# Mutating an antibody Fv against a DUF2470 domain-containing protein

The target is a DUF2470 domain-containing protein: MLRRPGRAGSAQPPARGRTRRDQYSGGMPHTFDDETLTGVLGHMNRDHSDDNLLIARAFSPIADVISATMTTFDGAAGQWHVITADGVEDVIQVPWPGGEIAERREVRREIVALYDAACARLGVDARPHD

Starting Fv, numbered sequentially along each chain: VH: QVQLQESGPGLVKPSETLSLTCTVSGFSISNYLLHWVRQAPGKGLEWLGVINRRGKTNYNTPFTSRLTISVDTSKNQFSLKLSSVTAADTAVYYCARFDVIALDHWGQGTLVTVSS VL: EIVLTQSPDFQSVTPKEKVTITCRASQSVSGFLHWYQQKPDQSPKLLIKHASTLESGIPSRFSGSGSGTDFTLTINSLEAEDAATYYCQQSLGQLLTFGQGTKLEIK

The two are predicted to dock like this:
């Protein structure tokens, strides 16, 4: 481990404080296995990077998002790392539009719904699905 | 320890401009969308508009010609101006912070009365 | 504009009773529906975000349900301090809108 323990002095706080892990669940949200996480995150970050950006722009409280990477998800929410034009970084959690889920096919359904909600919030025409 | 506080004149004459400032503490306004909401006496909540840290706004439709929301990130403040006021603009005015999906923190509100 | 219609407008209720307030949206808001409590002479306070997630510090007697167009706020065993006006609010569209409010009075 090469990182820095004991780095004293000035700190660069995150753009926002750390959010709670269960911010959008009344309990313990479903945890997906590594195969599901890797498959969905890979698909979103490789094939749908524009959708990540739309979602981040629609739901980030911070303006001027230019990059968004989906970093994880669980049964209650997806999580994106975002970068703004002036280099500010943040992590946002966006709840699944239809509520809590537990199955991989529901993840795809909710990502589509989240893209549609992002388009509605931004006033942009959604592309057809299917 | 997140706090928002509205300030400004409580009495404004008809046809003049209502002007309010929201001062925040416990967070940086650069990190949140910031909203104004009002409530006429005995009535419900009415959303006025939102601003981001770069000054981009979105206003409720009836107010697009009269409302200006602005932000001063160096002072951790944002403001509201409503021009050409009438008695119908008498209300308690709230500032509020938006966190991704909801208005999670509100100021205590300030009553503005429009009267001769 | 997404119109939110609450029911009832007003309800007089007895402590310990279960209270149900509904909110109907003029079009789907998915789960982007939130509930606020406003006690007399106070600012609104977020109770429930995203239809059913209880905000930190809010008593567990409050719960929410629904998706799409029909939403419900439930107070499972009413306390005297719950006398307030309750508002639903949607955040799906570009313009935020509130319901007209439901006033609860005790006794």
């Amino acid at each position: 481990m090469l990182r820095r323990p004991g780095r004293a002095g000035s700190a660069q706080p995150p753009a926002r404080g750390r959010t709670r892990r269960d911010q959008y669940s009344g309990g313990m949200p479903h945890t997906f296995d590594d195969e599901t996480l890797t498959g969905v995150l890979g698909h979103m970050n490789r094939d749908h990077s524009d959708d990540n950006l739309l979602i981040a722009r629609a739901f980030s409280p911070i303006a001027d998002v230019i990059s968004a990477t989906m970093t994880t998800f669980d049964g209650a929410a997806g999580q994106w790392h975002v970068i703004t034009a002036d280099g500010v970084e943040d992590v946002i959690q966006v709840p699944w539009p239809g509520g809590e889920i537990a199955e991989r096919r529901e993840v795809r359904r909710e990502i589509v719904a989240l893209y549609d909600a992002a388009c509605a919030r931004l006033g942009v025409d959604a592309r057809p699905h299917d | 320890q997140v706090q928002l506080q509205e300030s400004g004149p409580g009495l404004v004459k008809p046809s003049e401009t209502l002007s309010l400032t929201c001062t925040v503490s416990g967070f940086s306004i650069s990190n949140y969308l910031l909203h104004w909401v009002r409530q006429a006496p005995g009535k419900g909540l009415e959303w006025l508009g939102v601003i981001n840290r770069r000054g981009k706004t979105n206003y409720n439709t009836p107010f697009t010609s009269r409302l200006t929301i602005s932000v001063d990130t160096s002072k951790n403040q944002f403001s509201l101006k409503l021009s050409s006021v009438t008695a119908a603009d008498t209300a308690v005015y709230y500032c509020a912070r938006f966190d991704v999906i909801a208005l999670d923190h509100w100021g205590q509100g300030t009553l503005v009365t429009v009267s001769s | 504009e997404i119109v939110l219609t609450q029911s009832p407008d007003f309800q007089s209720v007895t402590p310990k009773e279960k209270v149900t307030i509904t909110c109907r949206a003029s079009q789907s808001v998915s789960g982007f529906l939130h509930w606020y409590q406003q006690k007399p002479d106070q600012s609104p306070k977020l109770l429930i975000k995203h239809a059913s997630t209880l905000e930190s510090g809010i008593p567990s007697r409050f719960s929410g349900s629904g998706s799409g167009t029909d939403f419900t706020l439930t107070i499972n065993s009413l306390e005297a301090e719950d006398a307030a006006t309750y508002y639903c609010q949607q955040s799906l569209g570009q313009l935020l809108t509130f319901g007209q409010g439901t006033k609860l009075e005790i006794k």

All structures and binding effects here are computed estimates that still need experimental confirmation.

## Heavy-chain Y32N

The model says Y32N greatly weakens the interface. In the starting template, heavy-chain Y32 rests against target R16, whereas the variant has no reliable pose. Aromatic rings pair well with arginine, and asparagine probably offers too little surface.

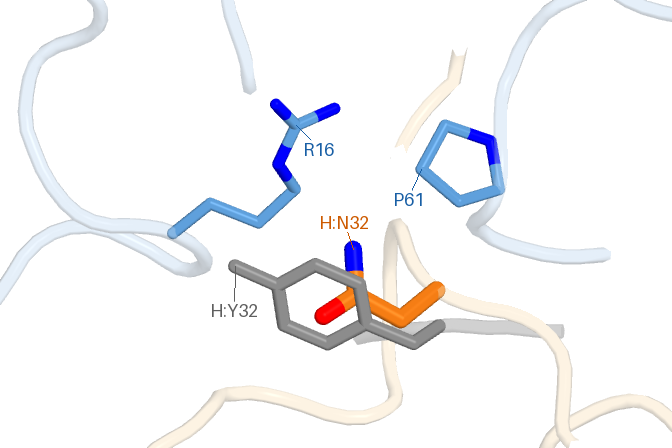
Heavy-chain Y32N overlaid on the template's pose, with the old side chain gray, the new one orange, and target R16 and P61 blue. Throughout, dashed lines are the polar contacts of just the one model drawn; the text goes by what most predictions agree on, which may be fewer bonds.

## Heavy-chain D99E/light-chain S91R

This variant is predicted to associate far less readily than the template and cannot be placed with confidence. Heavy-chain D99 normally forms a salt bridge with target R16, and light-chain S91 hydrogen-bonds to target R121 through both backbone and side chain. The longer glutamate may misalign the bridge, or the new arginine may crowd and repel R121.

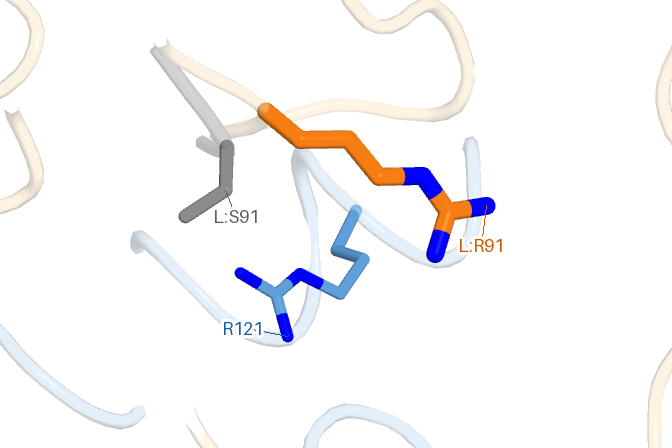
Light-chain S91R overlaid on the template's pose beside target R121.

## Heavy-chain L33V

Relative to the template, L33V is expected to bind much worse. Heavy-chain L33 lies against target P61, and with valine no convincing complex emerges. Valine is also hydrophobic, so its shorter reach or beta branching is the likely problem.

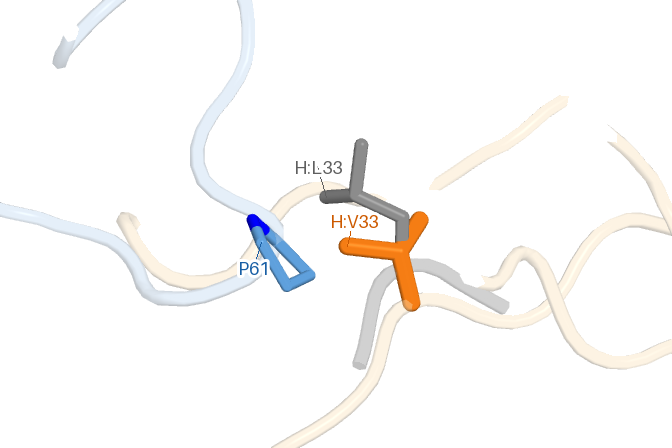
Heavy-chain L33V superimposed on the template's pose near target P61.

## Light-chain G31M

G31M makes the Fv a better predicted binder and becomes the template. Light-chain M31 keeps the backbone-to-backbone hydrogen bond with target P97 and adds packing against target G98 and G99. Covering this glycine loop apparently outweighs two lost contacts, light-chain K49 with target Q23 and light-chain H50 with target P97.

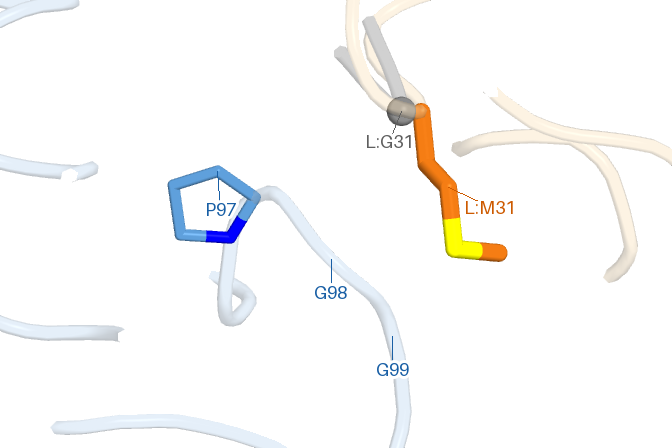
Light-chain G31M beside target P97, G98 and G99.

## Heavy-chain V100I/light-chain T53N

The model says this pair strengthens the interface, so both mutations carry forward. Heavy-chain I100 retains valine's contact with target F59 and its backbone hydrogen bond to target R121, and now also reaches target I92. Light-chain N53, like threonine, touches target Y24 and hydrogen-bonds to its backbone. Elsewhere, heavy-chain R53 loses a hydrogen bond to target T84. Extra hydrophobic packing could explain the gain, but neither mutation is tested alone.

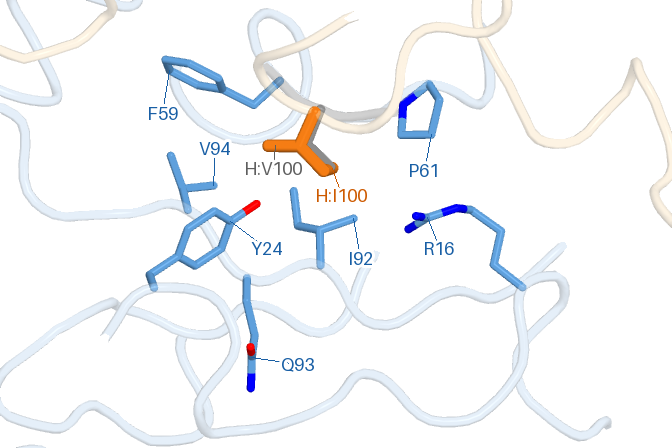
Heavy-chain V100I among target residues including F59, I92 and V94.

## Light-chain S91E/Q94V

Predicted association falls far below the template's, with no dependable pose. In the template, the light-chain S91 backbone bonds to target R121, and light-chain Q94 sits against target L122 and G123. Glutamate complements arginine in charge but may not fit where serine does, while valine may fall short of glutamine's contacts.

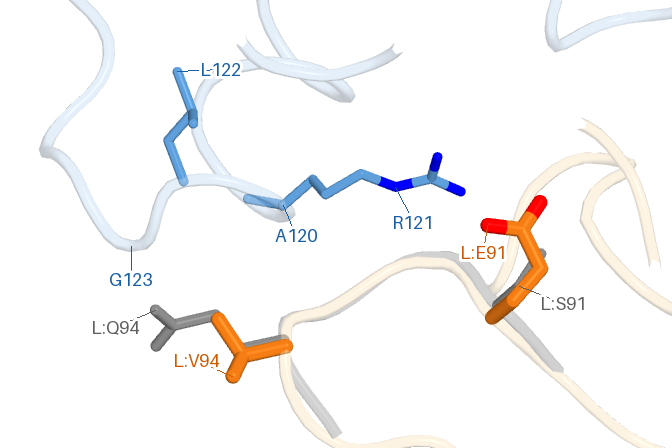
Light-chain S91E/Q94V overlaid on the template's pose near target A120, R121, L122 and G123.

## Heavy-chain Y32I/light-chain F32I

Compared with the template, this pair is expected to bind much worse, and its placement is uncertain. Heavy-chain Y32 only grazes target R16 and P61 in this template, whereas light-chain F32 nestles against target F59, P97 and A117. Losing either flat ring could be responsible.

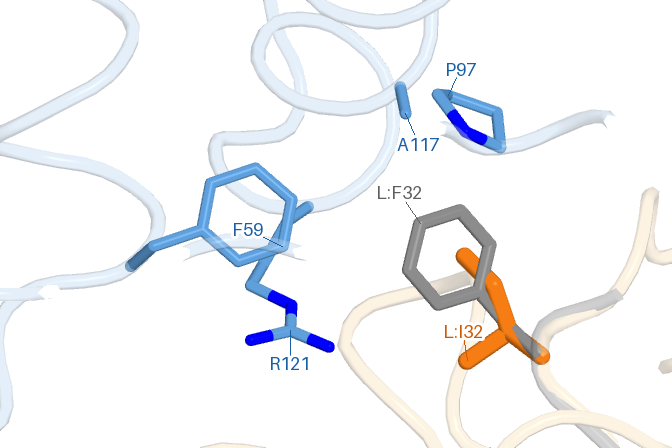
Light-chain F32I superimposed on the template's pose among target F59, P97, A117 and R121.

## Light-chain S30F/M31Q

S30F/M31Q gives a better modelled binder and is the new template. Light-chain S30 contacts only target P97, while F30 extends to target A113 and A117, small helical side chains that leave room for a ring. Light-chain Q31 keeps the backbone bond to target P97 and the contact with G98, and trades packing against G99 for a hydrogen bond to its backbone. Light-chain Q94 also gains a bond to the target L122 backbone. Either mutation, or both, may drive the improvement.

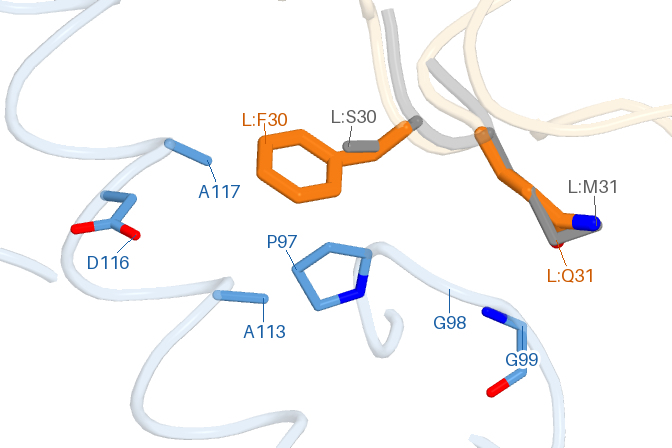
Light-chain S30F/M31Q with target P97, G98, G99, A113 and A117.

## Light-chain N53R

The model says N53R leaves interface strength about the same, so the template keeps asparagine. Light-chain N53 now simply leans on target Y24. Arginine preserves that, touches target S25 and hydrogen-bonds to the backbones of target Q23 and S25. The contacts do not explain why these additions bring no clear benefit.

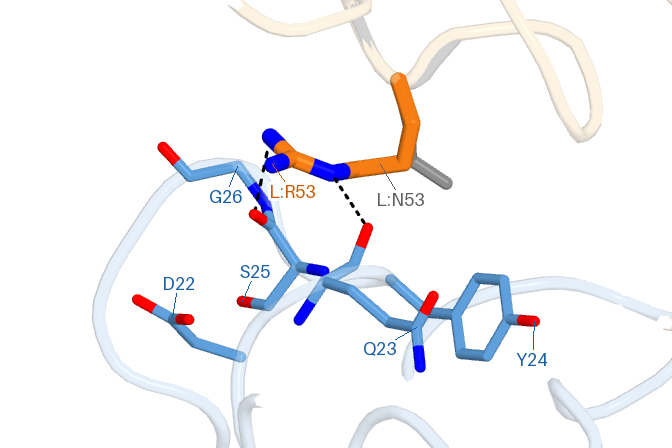
Light-chain N53R alongside target residues D22 through G26.

## Light-chain N53V/L92E

This variant is computed to associate much less readily than the template and lacks a trustworthy pose. Light-chain N53 normally contacts target Y24, and light-chain L92 covers target A117 and A120. Burying a charge against two alanines is probably costly, although the valine may also contribute.

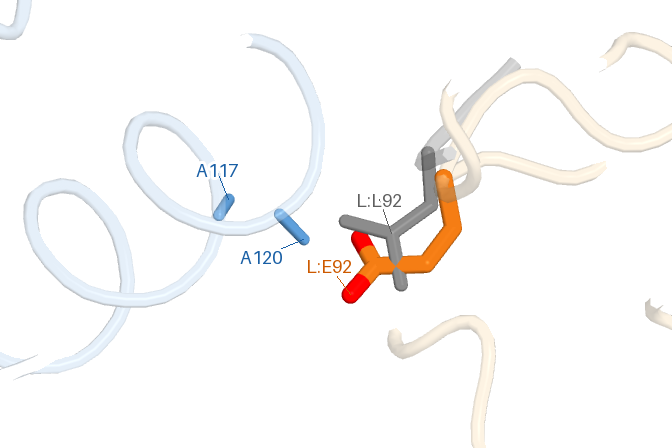
Light-chain L92E overlaid on the template's pose beside target A117 and A120.

## Light-chain F32L/K49M

Relative to the template, F32L/K49M is predicted to bind far worse, with no reliable complex. Leucine removes the light-chain ring that meets target F59, P97 and A117. Light-chain K49, a framework residue, touches target Q23 and Y24 and hydrogen-bonds to Q23, but lies near the like-charged target R20. Methionine would remove both the repulsion and the bond, and its effect cannot be separated from leucine's.

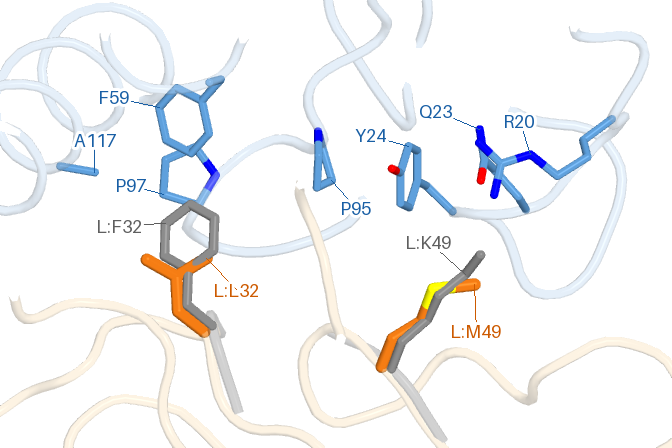
Light-chain F32L/K49M overlaid on the template's pose near target R20, Q23, Y24, F59, P97 and A117.

## Light-chain F32I/G93L

F32I/G93L makes the Fv a far poorer predicted binder, whose position is unresolved. The light-chain F32 ring again leaves its patch on target F59, P97 and A117. Light-chain G93 only brushes target A120 and R121, but leucine could crowd them or distort its own loop.

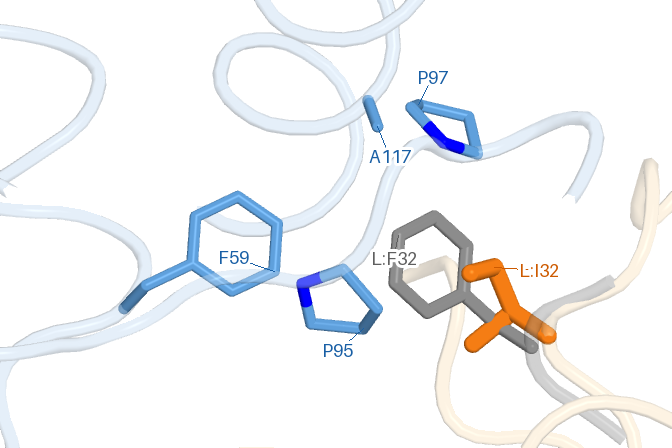
Light-chain F32I superimposed on the template's pose with target F59, P95, P97 and A117.

## Heavy-chain Y32H/light-chain S91K

The model says this pair sharply weakens the interface and finds no convincing pose. The template has heavy-chain Y32 against target R16 and light-chain S91 hydrogen-bonded to target R121. Histidine's smaller ring may cover R16 poorly, and lysine would bring bulk and positive charge toward R121.

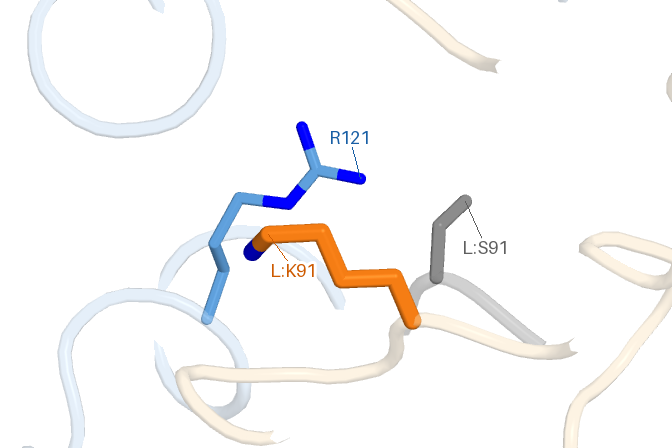
Light-chain S91K overlaid on the template's pose next to target R121.

## Heavy-chain D99Y/light-chain Q31L

This variant is predicted to associate less readily than the template and is not kept. Heavy-chain Y99 meets target P61 but gives up aspartate's salt bridge to target R16. Light-chain L31 retains the backbone bond to target P97 and touches P97 and G98, but cannot hydrogen-bond to G99. Heavy-chain Y32 and F98 also lose their packing against target R16 and R121, respectively. The new nonpolar contacts seem insufficient to repay these losses.

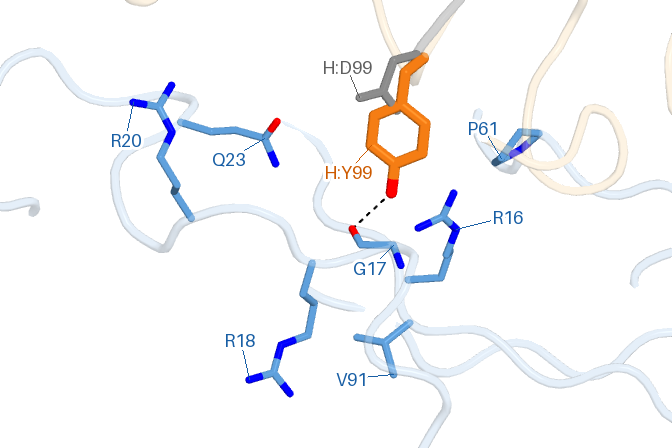
Heavy-chain D99Y among target residues including R16 and P61.

## The best design and what this target wants

The best design carries heavy-chain V100I and light-chain S30F/G31Q/T53N, and is predicted to bind far better than the starting Fv, with a confidently modelled interface.

Final sequence: VH: QVQLQESGPGLVKPSETLSLTCTVSGFSISNYLLHWVRQAPGKGLEWLGVINRRGKTNYNTPFTSRLTISVDTSKNQFSLKLSSVTAADTAVYYCARFDIIALDHWGQGTLVTVSS VL: EIVLTQSPDFQSVTPKEKVTITCRASQSVFQFLHWYQQKPDQSPKLLIKHASNLESGIPSRFSGSGSGTDFTLTINSLEAEDAATYYCQQSLGQLLTFGQGTKLEIK

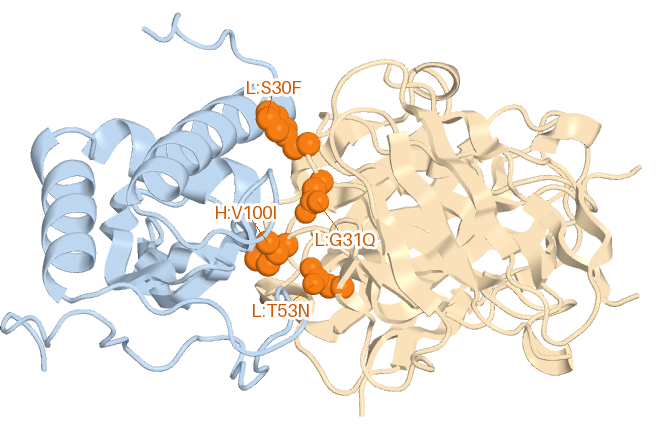
The final complex, with the target pale blue, the Fv pale orange, and side chains that differ from the start as orange spheres.

The predictions favor hydrophobic coverage of target F59, I92, P97 and the A113 to A120 helix face, supplied by heavy-chain I100 and light-chain F30, F32 and L92. At light-chain 31 they favor a long side chain reaching target G98 and G99, such as methionine or glutamine. Light-chain 53 accepts asparagine or arginine about equally.

They also favor keeping heavy-chain Y32 and D99 around target R16, heavy-chain L33 against target P61, and the small, polar light-chain S91 beside target R121. Heavy-chain R53 and R54 pair with the acidic patch at target D64 and D86, though no variant tests them.

The predictions argue against shrinking heavy-chain Y32 or L33. On evidence from paired mutations only, they also discourage removing the light-chain F32 ring, putting larger, charged residues at light-chain 91, placing an acid at light-chain 92, or replacing heavy-chain D99.